Mutations in a minibinder designed against nitrite reductase [NAD(P)H]

The starting design is a 72-residue minibinder that rests its second and third helices against nitrite reductase [NAD(P)H] from Planctomycetota. The target sequence may represent a single domain of the enzyme. All structures and binding effects described here are computed predictions, not experimental findings.

Target sequence: MKDDDELCICFHVSRRKVVQYIRVEKPSRVSQLSQCFGAGTGCGWCRPYLKQLMQQERPESLELPNAEAYASRRIEYRQQHP

Starting design: MEELEEIYEKFVQSNEDDRWDVESALMRQFLSRNPEKKNSESINEFTKKVAEILKSSKSFEEFEKRFEKLIQ

A model of the two together, with the target as the first chain:
Amino acid sequence: MKDDDELCICFHVSRRKVVQYIRVEKPSRVSQLSQCFGAGTGCGWCRPYLKQLMQQERPESLELPNAEAYASRRIEYRQQHP
Amino acid sequence: MEELEEIYEKFVQSNEDDRWDVESALMRQFLSRNPEKKNSESINEFTKKVAEILKSSKSFEEFEKRFEKLIQ
């Protein structure tokens, strides 16, 4: 996943915005990432990945699926969580 | 949609999973009433304002009045 790729697809929140929010605001709970343009408050697909970012000392270094694979897996997720 | 009072009670009870669900439920009501505001700036403004209303309200009745005005 590149920096400008969407981590929260529902609200078009990029990986860069989430990583920047974590670095600057240093949230103590993952749900506080909702203050980053609503991240995690849509379909819920990105919530596990938001948790992974919060667990990293260097969130910019976390390996995430590329945008195409990420979006495809989200489509499957939404079919199972209507 | 969840009833607004049930959403507020989840916030008051305060656990991690309930907070994400609280915020998702409030976002759904906001975008249902204001579909034209589904954009980065409006969403970011909403999340900041609703967090303030949740923290500062002392009762459901106070929260309800302020939230309804916010999503008018």

On binder helix 2, E16 meets target R29, V30 and S31, while W20 lies against target V30, S31, G40, R47 and L50. Binder D21 forms a salt bridge with target R47, E23 hydrogen-bonds to target S34, and S24 to target T41 and R47. Binder M27, L31, the loop residue K38 and I43 gather around target F11. On helix 3, S40, I43 and N44 contact target F37, and the backbone of T47 hydrogen-bonds to target Q35. Each round mutates the best design so far, the incumbent, and is judged against it.

In round 1, L31W weakens predicted binding. The tryptophan on helix 2 still touches target F11, but binder M27 and K38 no longer do, and helix 3 rearranges its contacts with target S34 and Q35. The larger ring probably crowds its neighbours away from F11.

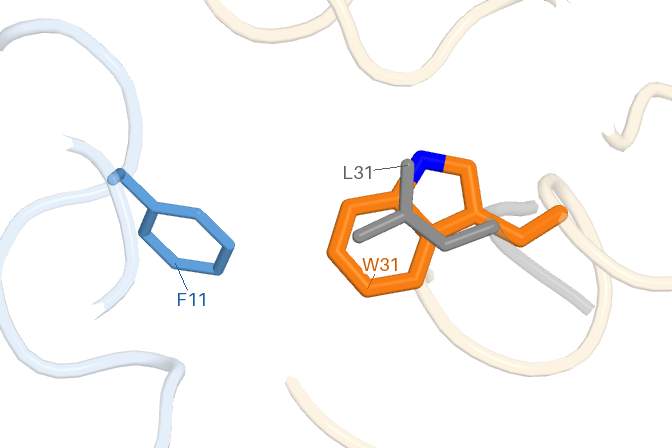
L31W beside target F11, with the old side chain in gray, the new one in orange and target residues in blue. These views use one predicted model apiece and draw its polar contacts as dashes; the discussion ignores those that don't recur across predictions.

When W20E is introduced in round 2, predicted binding declines sharply. The variant cannot be placed reliably on the target, so its contacts are unknown. A likely cause is the exchange of a broad, largely nonpolar surface for a charged group that is costly to bury.

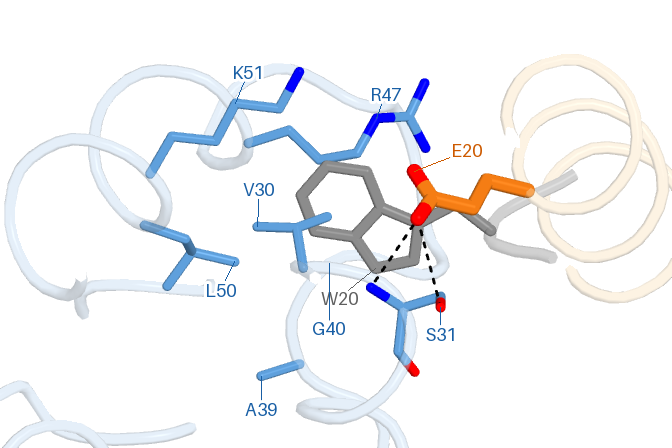
W20E with target V30, S31, G40, R47 and L50.

Were the binder to take on R19E+W20D, as in round 3, the expected result would be a large loss of binding. No dependable complex emerges. Reversing the charge of binder R19 could in principle relieve repulsion from nearby target R29, but any such benefit fails to rescue a variant that again has an acid at position 20.

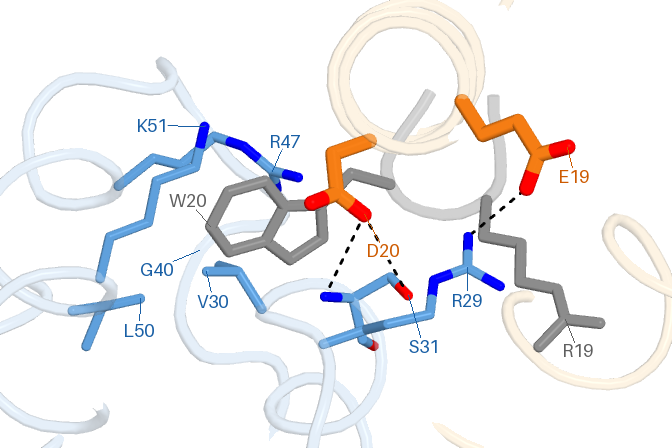
R19E+W20D with target R29, V30, S31, G40, R47 and L50.

Round 4 tests K48F, and predicted affinity is about level. The lysine on helix 3 only grazes target Q35, whereas phenylalanine lies against it, and the backbone of binder W20 gains a hydrogen bond to target R47. Extra contact with the polar Q35 appears to be worth little, and the mutation is not kept.

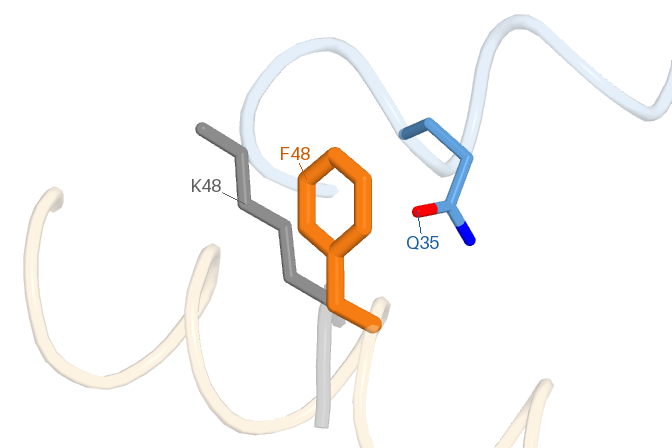
K48F beside target Q35.

Computed affinity following I43Y+K48N in round 5 is roughly maintained. Tyrosine preserves the contacts of isoleucine with target F11 and F37, suggesting room for an aromatic ring. Asparagine reaches target Q35 and hydrogen-bonds to its backbone. Meanwhile binder K38 leaves target F11, and binder T47 trades its bond to target Q35 for one to S34. The incumbent stays.

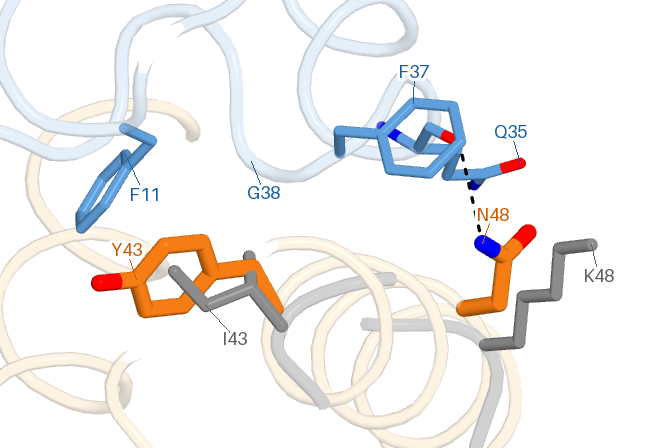
I43Y+K48N with target F11, Q35, F37 and G38.

The I43S variant of round 6 is predicted to bind far less strongly than the incumbent, and its position on the target is uncertain. Isoleucine and tyrosine can both span target F11 and F37, whereas serine is presumably too small and polar to cover these rings.

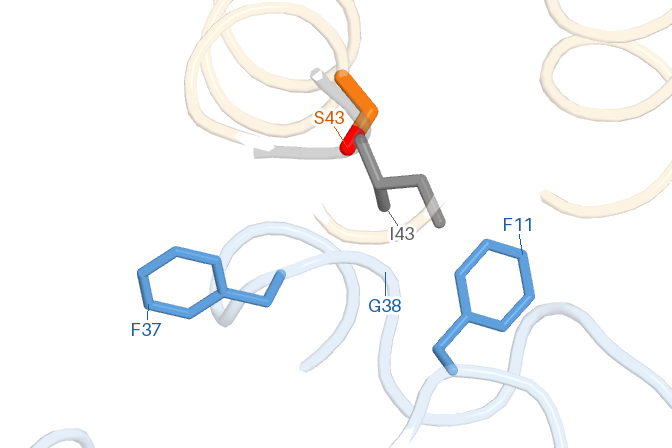
I43S with target F11, F37 and G38.

In round 7, A51R has no appreciable effect on predicted binding. Arginine turns a marginal contact between helix 3 and target Q35 into a fuller one, and binder W20 gains a hydrogen bond to the backbone of target A39. Again, more contact with Q35 brings no evident benefit, and the starting design remains the incumbent.

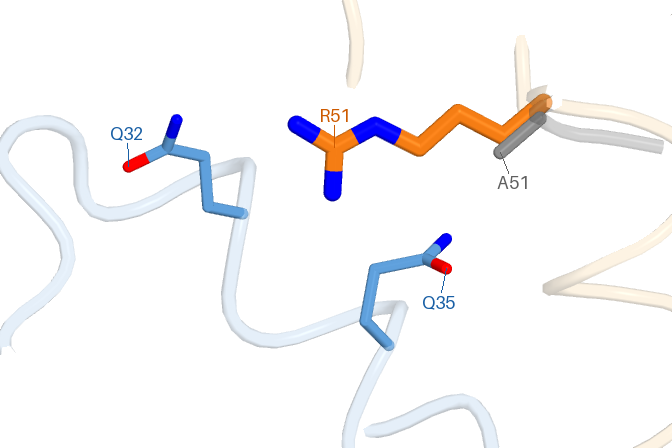
A51R with target Q32 and Q35.

When E16D is introduced in round 8, modelled binding improves. Glutamate touches target R29 and hydrogen-bonds to V30 and S31. The shorter aspartate lacks those bonds in this model but forms a salt bridge with R29, while binder W20 gains a bond to the backbone of target A39. Since the charge is unchanged, better placement of the carboxylate is the plausible explanation. E16D is carried forward.

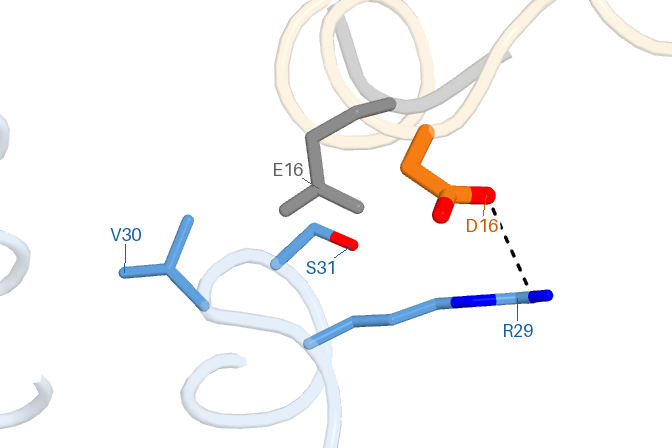
E16D with target R29, V30 and S31.

Adding K38T+N44M to this new incumbent in round 9 would be expected to cost binding. Threonine in the loop gives up the lysine's contact with target F11. Methionine still touches target F37 but has no side-chain amide to hydrogen-bond to its backbone as asparagine does. This round cannot tell which loss matters.

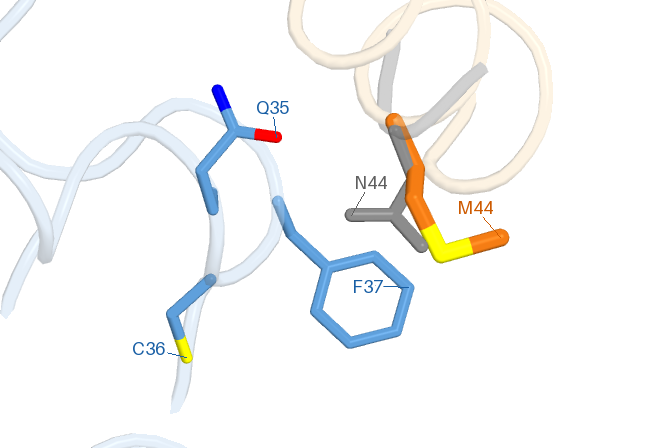
N44M with target Q35, C36 and F37.

Round 10 tests M27H+K48T, and predicted affinity falls steeply. Histidine keeps the contact with target F11 and adds a hydrogen bond to T41. Threonine, like lysine, only skims target Q35, and binder T47 loses its bond to that residue. A polar ring may suit F11 less well than flexible, nonpolar methionine, but the mutations are not separated and the contacts do not explain so large a loss.

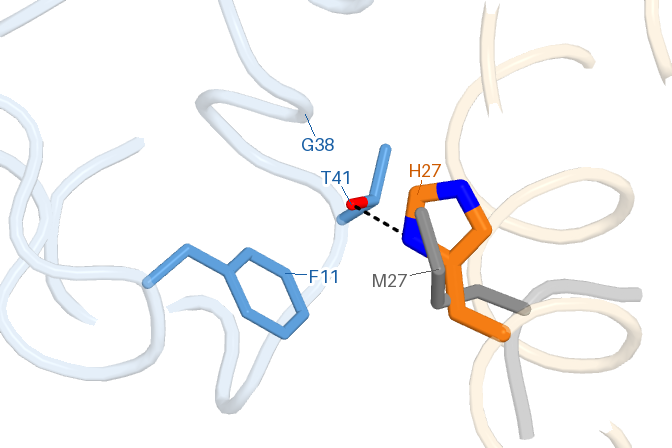
M27H with target F11, G38 and T41.

Following T47S in round 11, computed affinity is essentially maintained. The backbone bond to target Q35 gives way to a hydrogen bond with the backbone of S34. Binder K48 and A51 settle against Q35, and binder D16 bonds to the backbone of target V30. The threonine methyl group seems dispensable, but the mutation is not adopted.

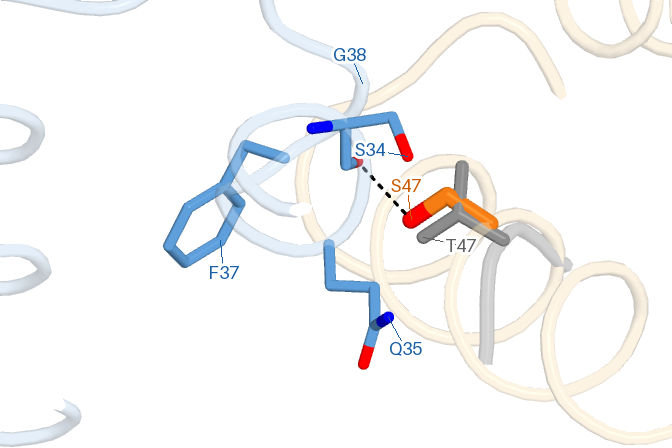
T47S with target S34, Q35, F37 and G38.

The E23Q variant of round 12 is modelled as binding less strongly than the incumbent. Glutamine touches target S34 without the glutamate's hydrogen bond, and the bonds from binder W20 to target A39 and from binder T47 to target Q35 also disappear. The charged carboxylate is probably a better acceptor for the serine hydroxyl than a neutral amide.

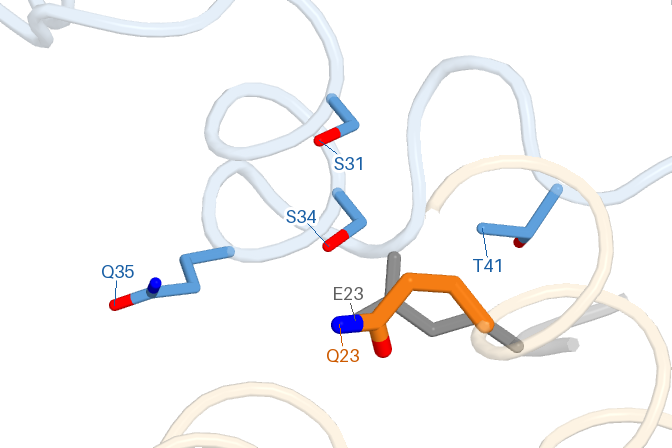
E23Q with target S31, S34, Q35 and T41.

In round 13, W20Q+I43H greatly weakens predicted binding and leaves no trustworthy bound arrangement. In the incumbent, W20 covers a broad patch that includes target V30, G40 and R47, and I43 sits by the target's phenylalanines. Both sites become more polar, and either mutation could be responsible.

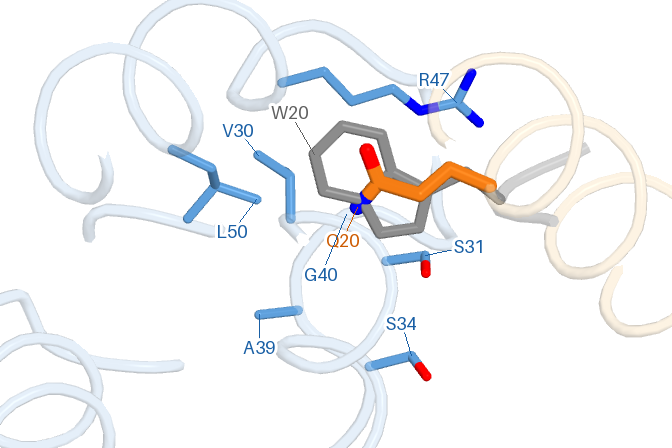
W20Q with target V30, S31, A39, G40, R47 and L50.

When N44F+T47N is introduced in round 14, predicted binding declines. Binder N47 retains the backbone hydrogen bond to target Q35. Phenylalanine rests on target F37 but, like methionine earlier, loses the bond to its backbone. The shared loss points to position 44, although neither mutation is tested alone.

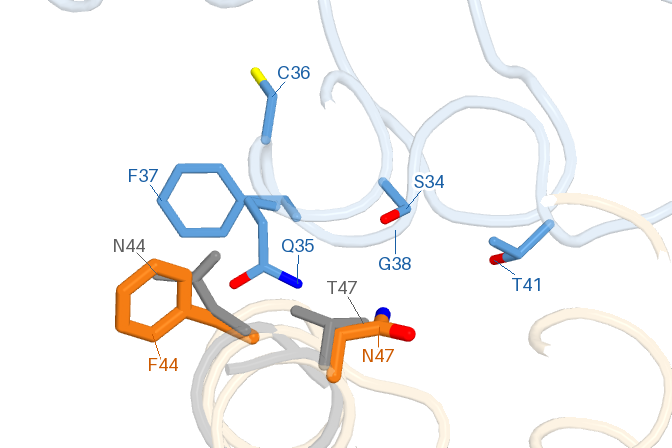
N44F+T47N with target S34, Q35, C36, F37, G38 and T41.

Round 15 tests K38T+K48N, and predicted affinity is about flat. Threonine again loses contact with target F11, while asparagine hydrogen-bonds to the backbone of target Q35 and binder T47 releases its own bond to Q35. Unless K48N compensates, the K38 contact matters little, which suggests that N44M drives the loss in round 9. The incumbent is unchanged.

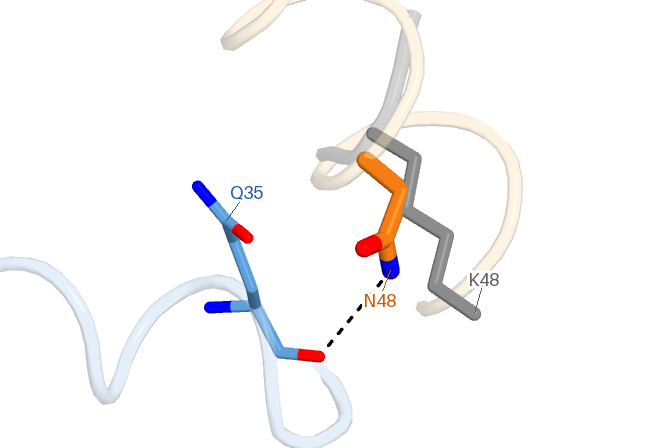
K48N beside target Q35.

Computed affinity following W20L+E61D in round 16 increases greatly. Leucine keeps the contacts with target S31, G40 and R47, including the backbone hydrogen bond to R47, but gives up those with V30, A39, L50 and K51. Position 61 on helix 4 has no lasting contact with the target before or after. W20L is thus the likelier contributor, though it is not isolated. A compact nonpolar side chain may fit more easily here, but the contacts alone do not explain the gain. Both mutations are carried forward.

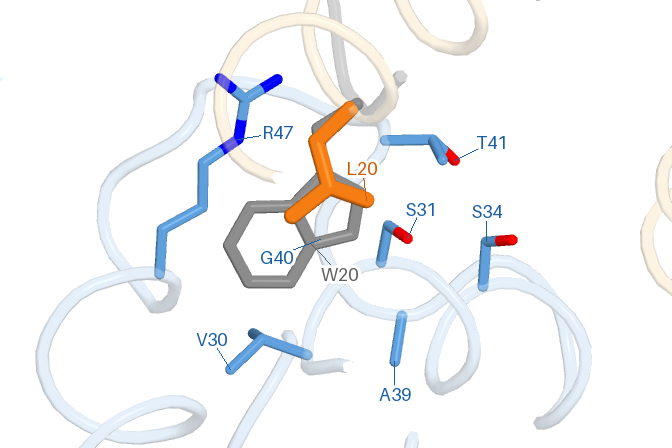
W20L with target V30, S31, A39, G40 and R47.

In round 17, the E23Q variant of this incumbent is predicted to bind less strongly than its parent. The hydrogen bond to target S34 is replaced by glancing contact with S34 and T41, and binder T47 again loses its bond to target Q35. Added packing by binder I43, T47 and A51 apparently does not compensate. The same result with either tryptophan or leucine at position 20 supports a role for the carboxylate.

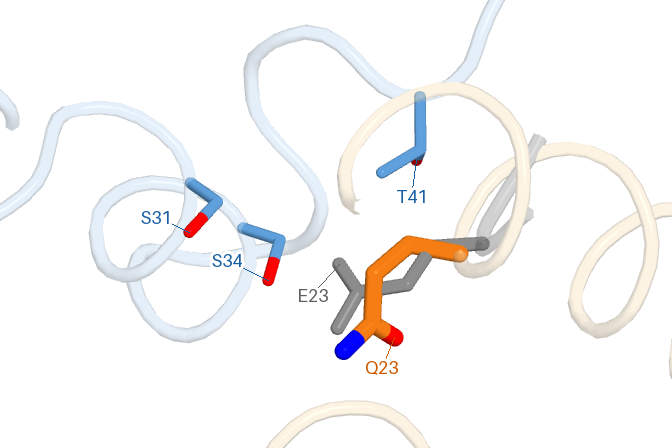
E23Q with target S31, S34 and T41.

The best design overall carries E16D+W20L+E61D and is predicted to bind far better than the starting design. Its interface is modelled with confidence, and in it binder D16 combines the salt bridge to target R29 with hydrogen bonds to V30 and S31.

Final design: MEELEEIYEKFVQSNDDDRLDVESALMRQFLSRNPEKKNSESINEFTKKVAEILKSSKSFDEFEKRFEKLIQ

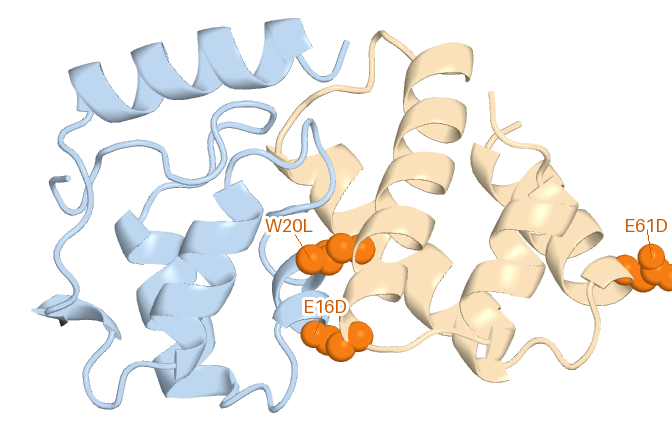
The final complex, with the target in pale blue, the binder in pale orange and the side chains changed by E16D+W20L+E61D as orange spheres.

Against this target, the predictions favor a binder with nonpolar anchors flanked by well-placed polar groups. Position 20, facing target S31, G40 and R47, calls for a hydrophobic side chain, with leucine in the best design. Position 43, by target F11 and F37, needs hydrophobic or aromatic bulk such as isoleucine or tyrosine, and binder M27 and L31 are best retained around F11. The favored polar residues are aspartate at 16 for target R29, glutamate at 23 for target S34 and, on less direct evidence, asparagine at 44 for the backbone of target F37. Binder D21 and S24 keep their bonds to the target but are untested.

The predictions disfavor acidic or polar residues at binder position 20, serine at 43, tryptophan at 31 and glutamine at 23, and histidine at 27 or 43 is suspect from paired mutations. Added contact with target Q35 from positions 48 and 51 is tolerated but brings no predicted gain.